# Editing a nanobody against a Streptomyces cupin

Target, a cupin domain-containing protein from Streptomyces: MRSSEPVSLPAALASFTEQWSPRIVTAVNDYDVRVAKVEGEHLWHVHDHTDEFFLVLAGELHIALREAGGERTVVLPKGSVFTVPRGTEHKPYAPLPTEILLLEPTGTLTVGDRHDDVPDHVDATTGHPLT

Starting nanobody, numbered sequentially rather than by an antibody scheme: DVQLVESGGGSVQAGGSLRLSCAASGKGFDIDYFGWFRQAPGKEREGVAAGYSDDPRPYYADSVKGRFTVSLDNAENTVYLQMNSLKPEDTALYYCAARVKLGGPTYYTVDDYYWGQGTQVTVSS

Structure prediction before any mutation:
Amino acid sequence: MRSSEPVSLPAALASFTEQWSPRIVTAVNDYDVRVAKVEGEHLWHVHDHTDEFFLVLAGELHIALREAGGERTVVLPKGSVFTVPRGTEHKPYAPLPTEILLLEPTGTLTVGDRHDDVPDHVDATTGHPLT
Amino acid sequence: DVQLVESGGGSVQAGGSLRLSCAASGKGFDIDYFGWFRQAPGKEREGVAAGYSDDPRPYYADSVKGRFTVSLDNAENTVYLQMNSLKPEDTALYYCAARVKLGGPTYYTVDDYYWGQGTQVTVSS
């Protein structure tokens, strides 16, 4: 059953310490709204069938992208949004503690459909409920 | 062109303090994002502290939180890192980084950062 109560993002982010381990804070239609704490490198991965939306709540996120024209890295300052299109291989990196919001279809795996080996610090999950 | 020049590195005993400075020079610019990164021998470069010029809340690596303070002096275009209670683990080459706002691009890449050449900090037991 879906809650209709507001969720404080600062409170949700304060409720867990795990990095690269998104928490579902609410849902809209068939999408989950997730928040995560991130620092350091994630892994190269791709979602073949879903776009991945990022919003930076605090800190700064870099996303390396492998595109037809070559590799580039975009920088998402605090308050930025960016969508990684489906089929684009990418690797997020946060040089300092960073808090992000994600919007993805329910059941989307954090490590994508194809990926490098999962490092110990990365939680391969479809999202955790809060608490 | 914006150039960043670090200073203030040196050798200090554990428990001591150092203040790093990073002077930014160049034509008509506002610093938007400023920070310090470090690289110890045999390790990857890591973030130490950073801030946005329009946000009073800096970001710190957990290993330095409470001991280091980053700040920007807009009048002097200088970024500082006050390092207190230094530990041998803080030994590294420290780099200043900044992003400047020169006009309206819609997004940034890593090439939009300016970097200093680094200043050495050595903390002995």

All structures and outcomes here were computed, and none has been confirmed by experiment.

## 1. D55S/Y108D/V110I

D55S/Y108D/V110I was predicted to destabilize the complex severely. In the starting design, the first baseline, D55 in CDR2 formed a salt bridge with target K78. In CDR3, Y108 lay against target V75 and P77, with a backbone hydrogen bond to V75, while V110 touched target T73. The mutant had no reliable pose, and no single edit could be blamed.

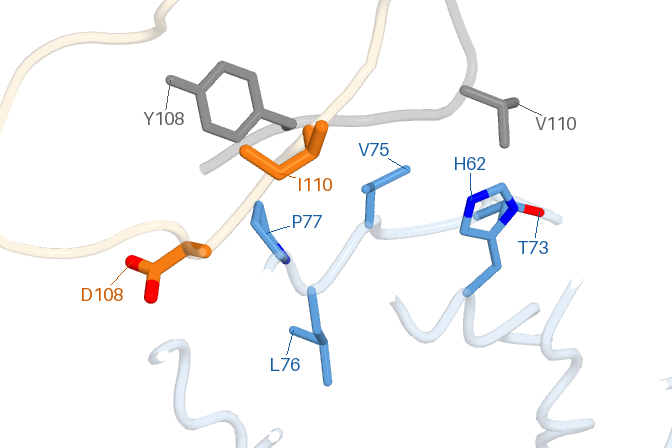
Y108D and V110I overlaid on the baseline pose near target T73, V75 and P77, with old side chains gray, new ones orange and target residues blue. Here and below, any dashes link polar atoms that lie close in one sampled model; the description keeps to bonds found in a majority of the models.

## 2. A50G/D55R/R99K

A50G/D55R/R99K was expected to hurt badly, leaving the binder's placement uncertain. A50 had only grazed target L96, but D55 and R99 had formed salt bridges with target K78 and E60. Arginine at 55 could repel K78, and lysine at 99 might not reproduce arginine's reach.

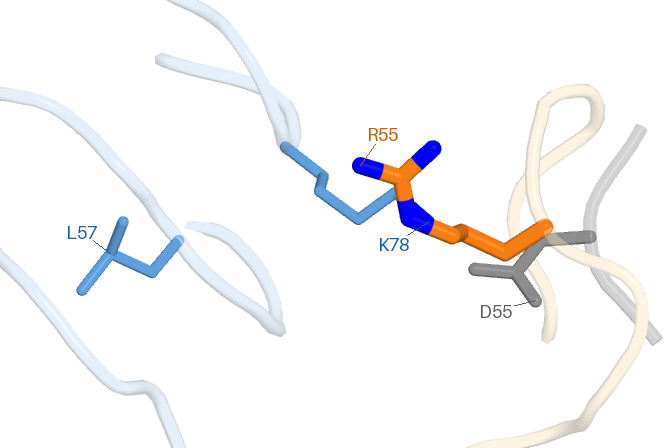
D55R overlaid on the baseline pose near target L57 and K78.

## 3. R57K/Y108M

R57K/Y108M was predicted to stabilize the complex and became the baseline. The contacts did not explain why. K57 in CDR2 lost arginine's faint touch on target A58, and M108 kept the backbone bond to target V75 without tyrosine's packing. Binder E44 also came near the like-charged target E41.

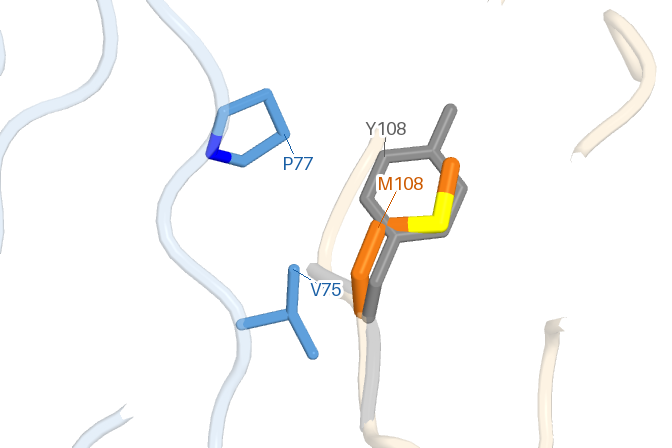
Y108M beside target V75 and P77.

## 4. Y52R/Y59H/Y113P

Y52R/Y59H/Y113P was expected to hurt greatly. These tyrosines had combined packing with hydrogen bonds: Y52 to target E60 and the backbone of G59 and K78, Y59 to the target G59 backbone, and Y113 to target E60 and H62. Replacing all three removed much of that network, and no dependable pose emerged.

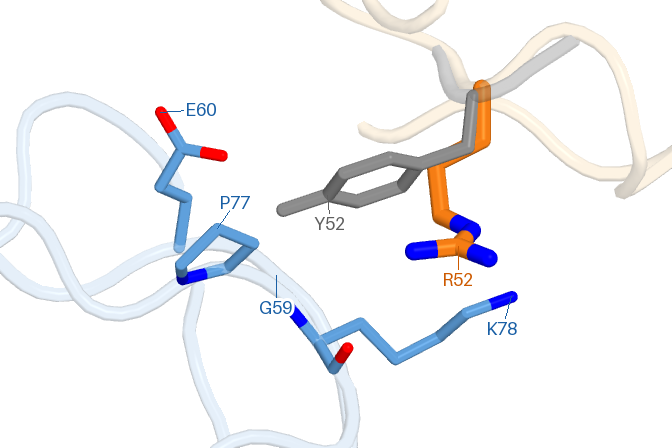
Y52R overlaid on the baseline pose near target G59, E60, P77 and K78.

## 5. Y59P

Y59P alone was predicted to be strongly destabilizing, with no settled pose. Besides its hydrogen bond, this CDR2 tyrosine had covered target A58, G59 and L96. Proline lacks both the reach and the hydroxyl, and may also have distorted the binder's backbone.

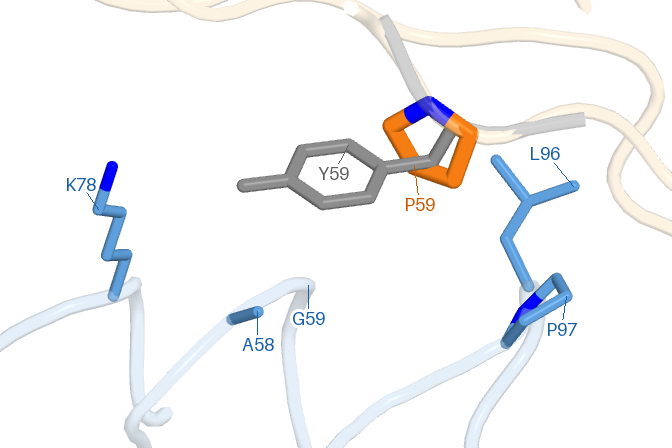
Y59P near target A58, G59 and L96.

## 6. T106G/M108Y/D111E

T106G/M108Y/D111E was expected to help, and all three CDR3 edits entered the baseline. The restored Y108 again packed against target V75 and P77, while positions 106 and 111 had no consistent contact before or after. Binder Y107 gained a hydrogen bond to target R72 and packing against V74, and the E44 approach to target E41 disappeared. The loop may have seated better, although no edit was isolated.

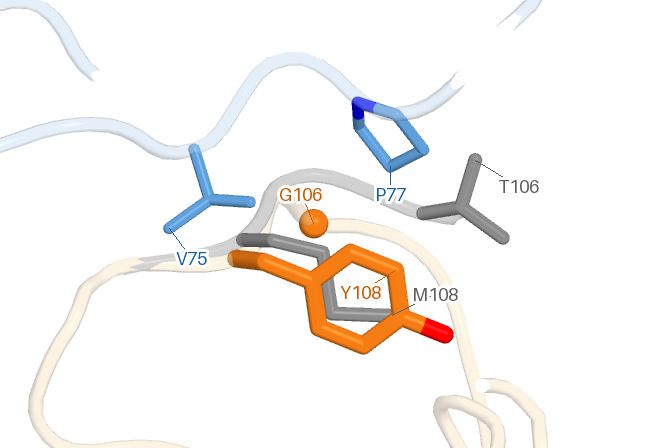
M108Y and T106G, with target V75 and P77.

## 7. P58A

P58A was predicted to stabilize the complex and was carried forward. Neither side chain at this CDR2 position touched the target consistently, but binder Y52 gained packing against target G59. Removing proline's backbone constraint perhaps let the loop settle closer.

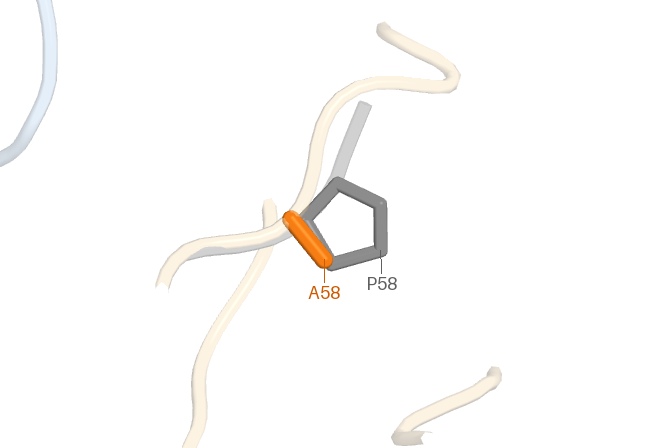
P58A, with no target residue close enough to draw.

## 8. D55Y/K57V

D55Y/K57V was expected to hurt considerably. Y55 rested against target K78 but could not replace the salt bridge. V57 lost a marginal contact with target A58, and binder Y52 no longer packed against target G59. Losing the charge pair was a plausible cause, though it was not tested alone.

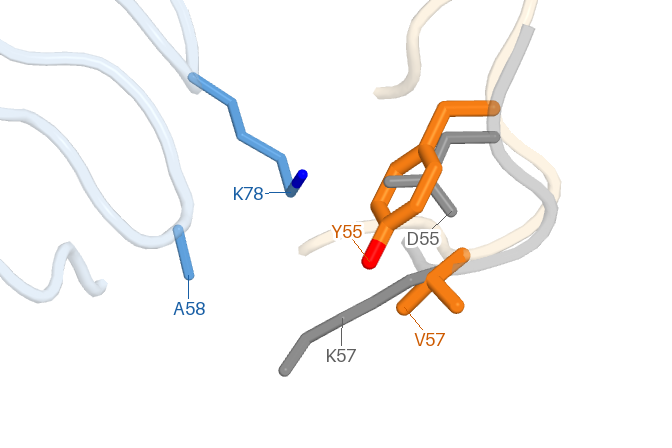
D55Y and K57V near target A58 and K78.

## 9. Y33L

Y33L was predicted to destabilize the complex sharply. Y33 in CDR1 had lain against target E60, and with leucine no trustworthy pose was found. A branched aliphatic side chain apparently could not substitute for the flat ring and its polar tip.

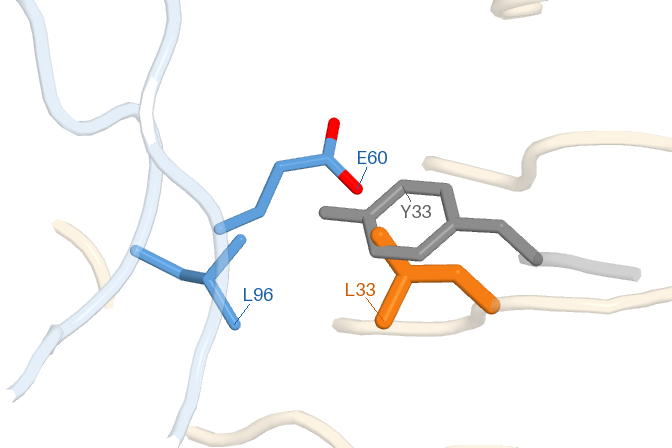
Y33L near target E60 and L96.

## 10. Y108T

Y108T was expected to hurt. Threonine kept the backbone bond and packing with target V75 but no longer reached P77. Binder V110 also lost a backbone bond to target T73, and Y113 its packing against target H62. The shorter side chain seemed to support CDR3 less well along this strand.

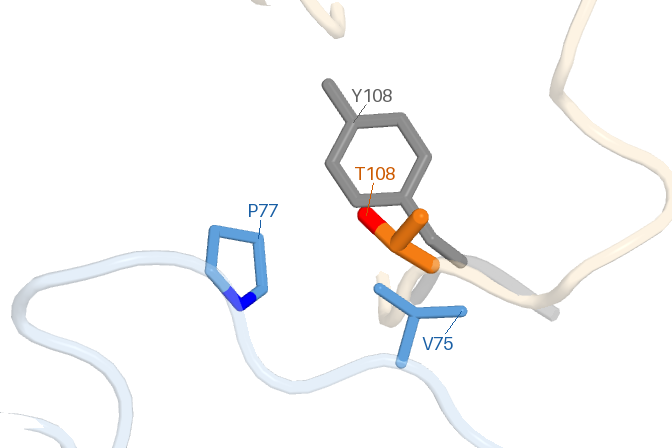
Y108T beside target V75 and P77.

## 11. Y33N/T109Y/Y113R

For Y33N/T109Y/Y113R, the predicted destabilization was large and the pose unresolved. The edits removed two rings that had met target E60, and put a bulky one where T109 had just brushed target T73, V74 and V75. Lost packing, crowding or both could have been responsible.

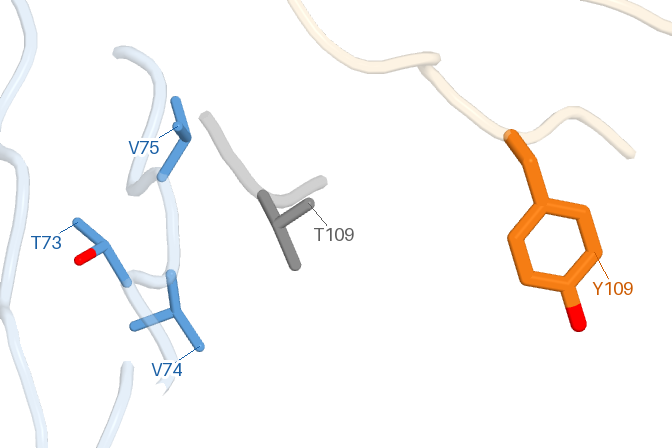
T109Y overlaid on the baseline pose near target T73, V74 and V75.

## 12. Y33H/Y52D/Y107N

Y33H/Y52D/Y107N was expected to do substantial harm, and gave no convincing pose. Y33 and Y52 had both lain against target E60, which an aspartate at 52 might repel. Asparagine at 107 was probably too short to preserve tyrosine's contacts with target R72 and V74.

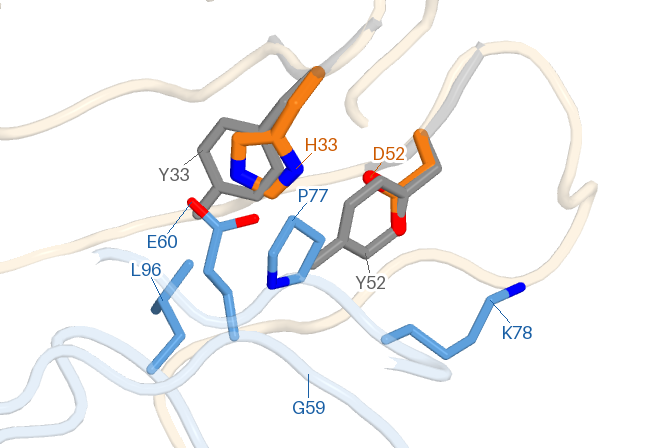
Y52D and Y33H overlaid on the baseline pose near target G59, E60, P77 and K78.

## 13. Y33R/Y108W

Y33R/Y108W was predicted to destabilize the complex markedly. Both rings, one against target E60 and one against target V75 and P77, were replaced, and the binder could not be placed reliably. The accompanying edit at 33 prevented a separate verdict on tryptophan.

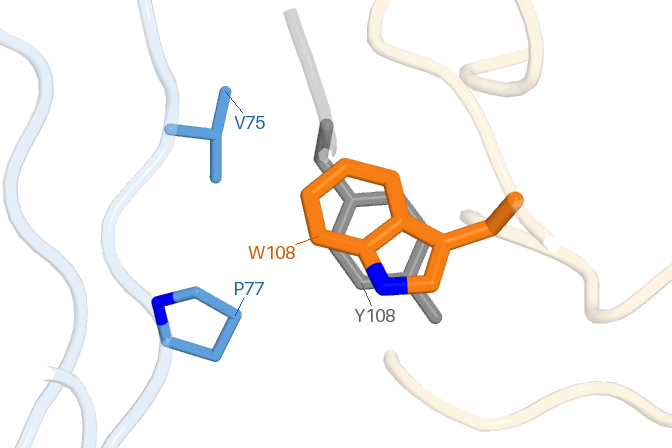
Y108W overlaid on the baseline pose near target V75 and P77.

## 14. Y33F/Y52F/Y113D

Y33F/Y52F/Y113D was expected to hurt severely, with no clear pose. Phenylalanine kept the rings at 33 and 52 but lacked the hydroxyl for Y52's hydrogen bonding. Aspartate at 113 swapped a hydrogen-bond donor to target E60 for a like charge, so the hydroxyls' own importance remained uncertain.

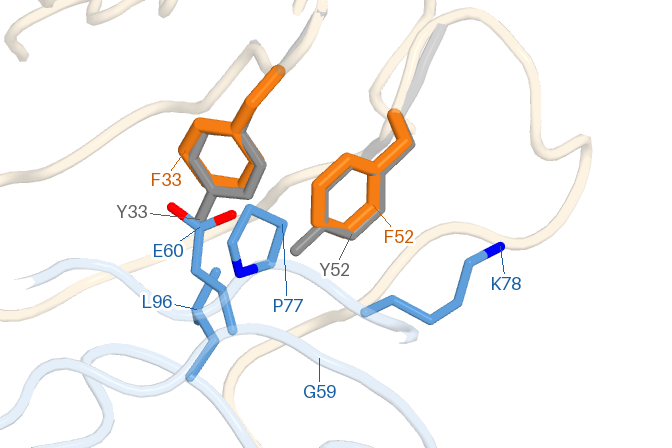
Y52F and Y33F overlaid on the baseline pose near target G59, E60, P77 and K78.

## 15. Y33H/Y59T

Y33H/Y59T was predicted to destabilize the complex greatly. H33 kept the packing against target E60 and added a hydrogen bond, but T59 touched only target L96 and P97, giving up A58 and G59. Also lost were Y52's packing against target E60, V110's backbone bond to target T73 and Y113's hydrogen bond to target H62. One new bond apparently could not offset this wider loosening.

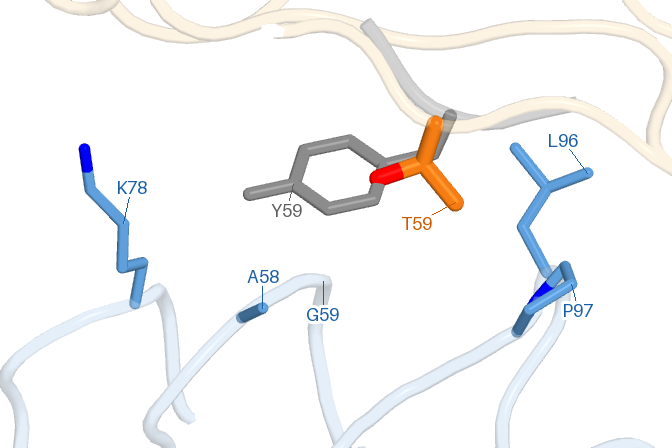
Y59T near target A58, G59, L96 and P97.

## 16. Y108E

Y108E was expected to hurt heavily and left the pose in doubt. Target V75 and P77 offered a nonpolar surface, where a carboxylate would probably shed water without finding a partner. This fitted the milder outcome with uncharged threonine and the tolerance of methionine.

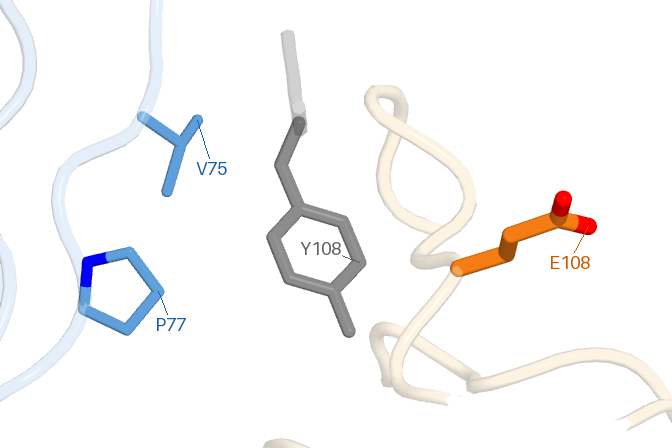
Y108E overlaid on the baseline pose near target V75 and P77.

## 17. T109I

T109I was predicted to be highly destabilizing, with no reliable pose. Threonine's light contact with target T73, V74 and V75 did little to explain this. Its small size or hydroxyl may have helped CDR3 lie along the strand.

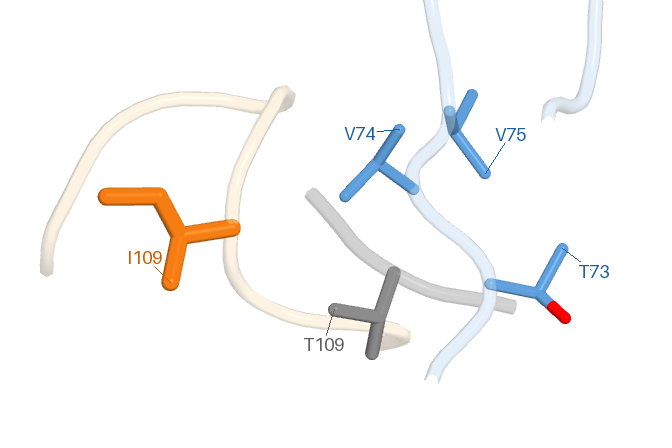
T109I overlaid on the baseline pose near target T73, V74 and V75.

## 18. Y33R

Y33R by itself was expected to hurt badly. Although arginine could in principle pair with target E60, no credible pose formed. As with leucine, the result suggested that tyrosine's shape mattered, and opposite charge was no substitute.

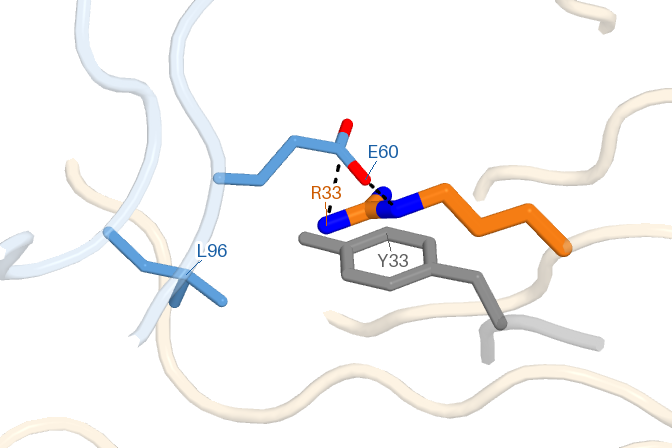
Y33R near target E60 and L96.

## What this target wants from a binder

The best design was mutant 7, carrying R57K/P58A/T106G/D111E, and its predicted interface was confident and far better than the starting one.

Final sequence: DVQLVESGGGSVQAGGSLRLSCAASGKGFDIDYFGWFRQAPGKEREGVAAGYSDDPKAYYADSVKGRFTVSLDNAENTVYLQMNSLKPEDTALYYCAARVKLGGPGYYTVEDYYWGQGTQVTVSS

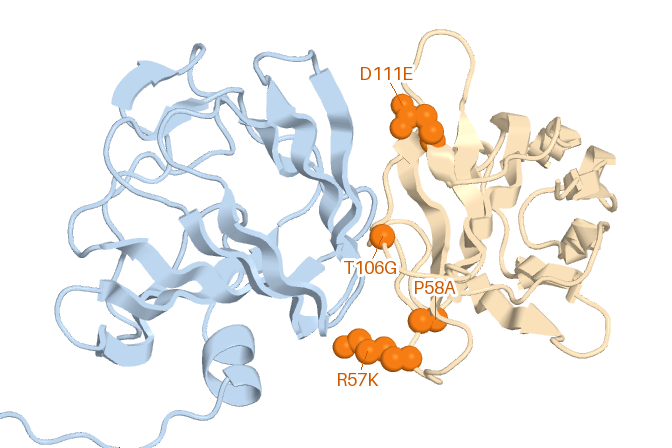
The final complex, with the target pale blue, the binder pale orange and side chains that differ from the start as orange spheres.

The predictions favored surrounding target E60 with binder tyrosines at 33, 52 and 113 and a salt-bridging arginine at 99. They also favored an acidic residue at 55 opposite target K78, and tyrosine at 59 over target A58, G59 and L96. Framework F37 supplied nonpolar contact with target P95.

Along the target strand from R72 to P77, the preferred CDR3 made backbone bonds through positions 108 and 110. It had tyrosine at 107, a large uncharged side chain such as tyrosine at 108, threonine at 109 and valine at 110.

Single edits argued against leucine or arginine at 33, proline at 59, a short or acidic side chain at 108, and isoleucine at 109. The preferences at 52, 55, 99, 107, 110 and 113 rested on contacts and combined edits, so they were less certain. All four retained edits lay at loop positions with little or no target contact, suggesting that the predictions favored keeping the contact residues and adjusting the loops around them.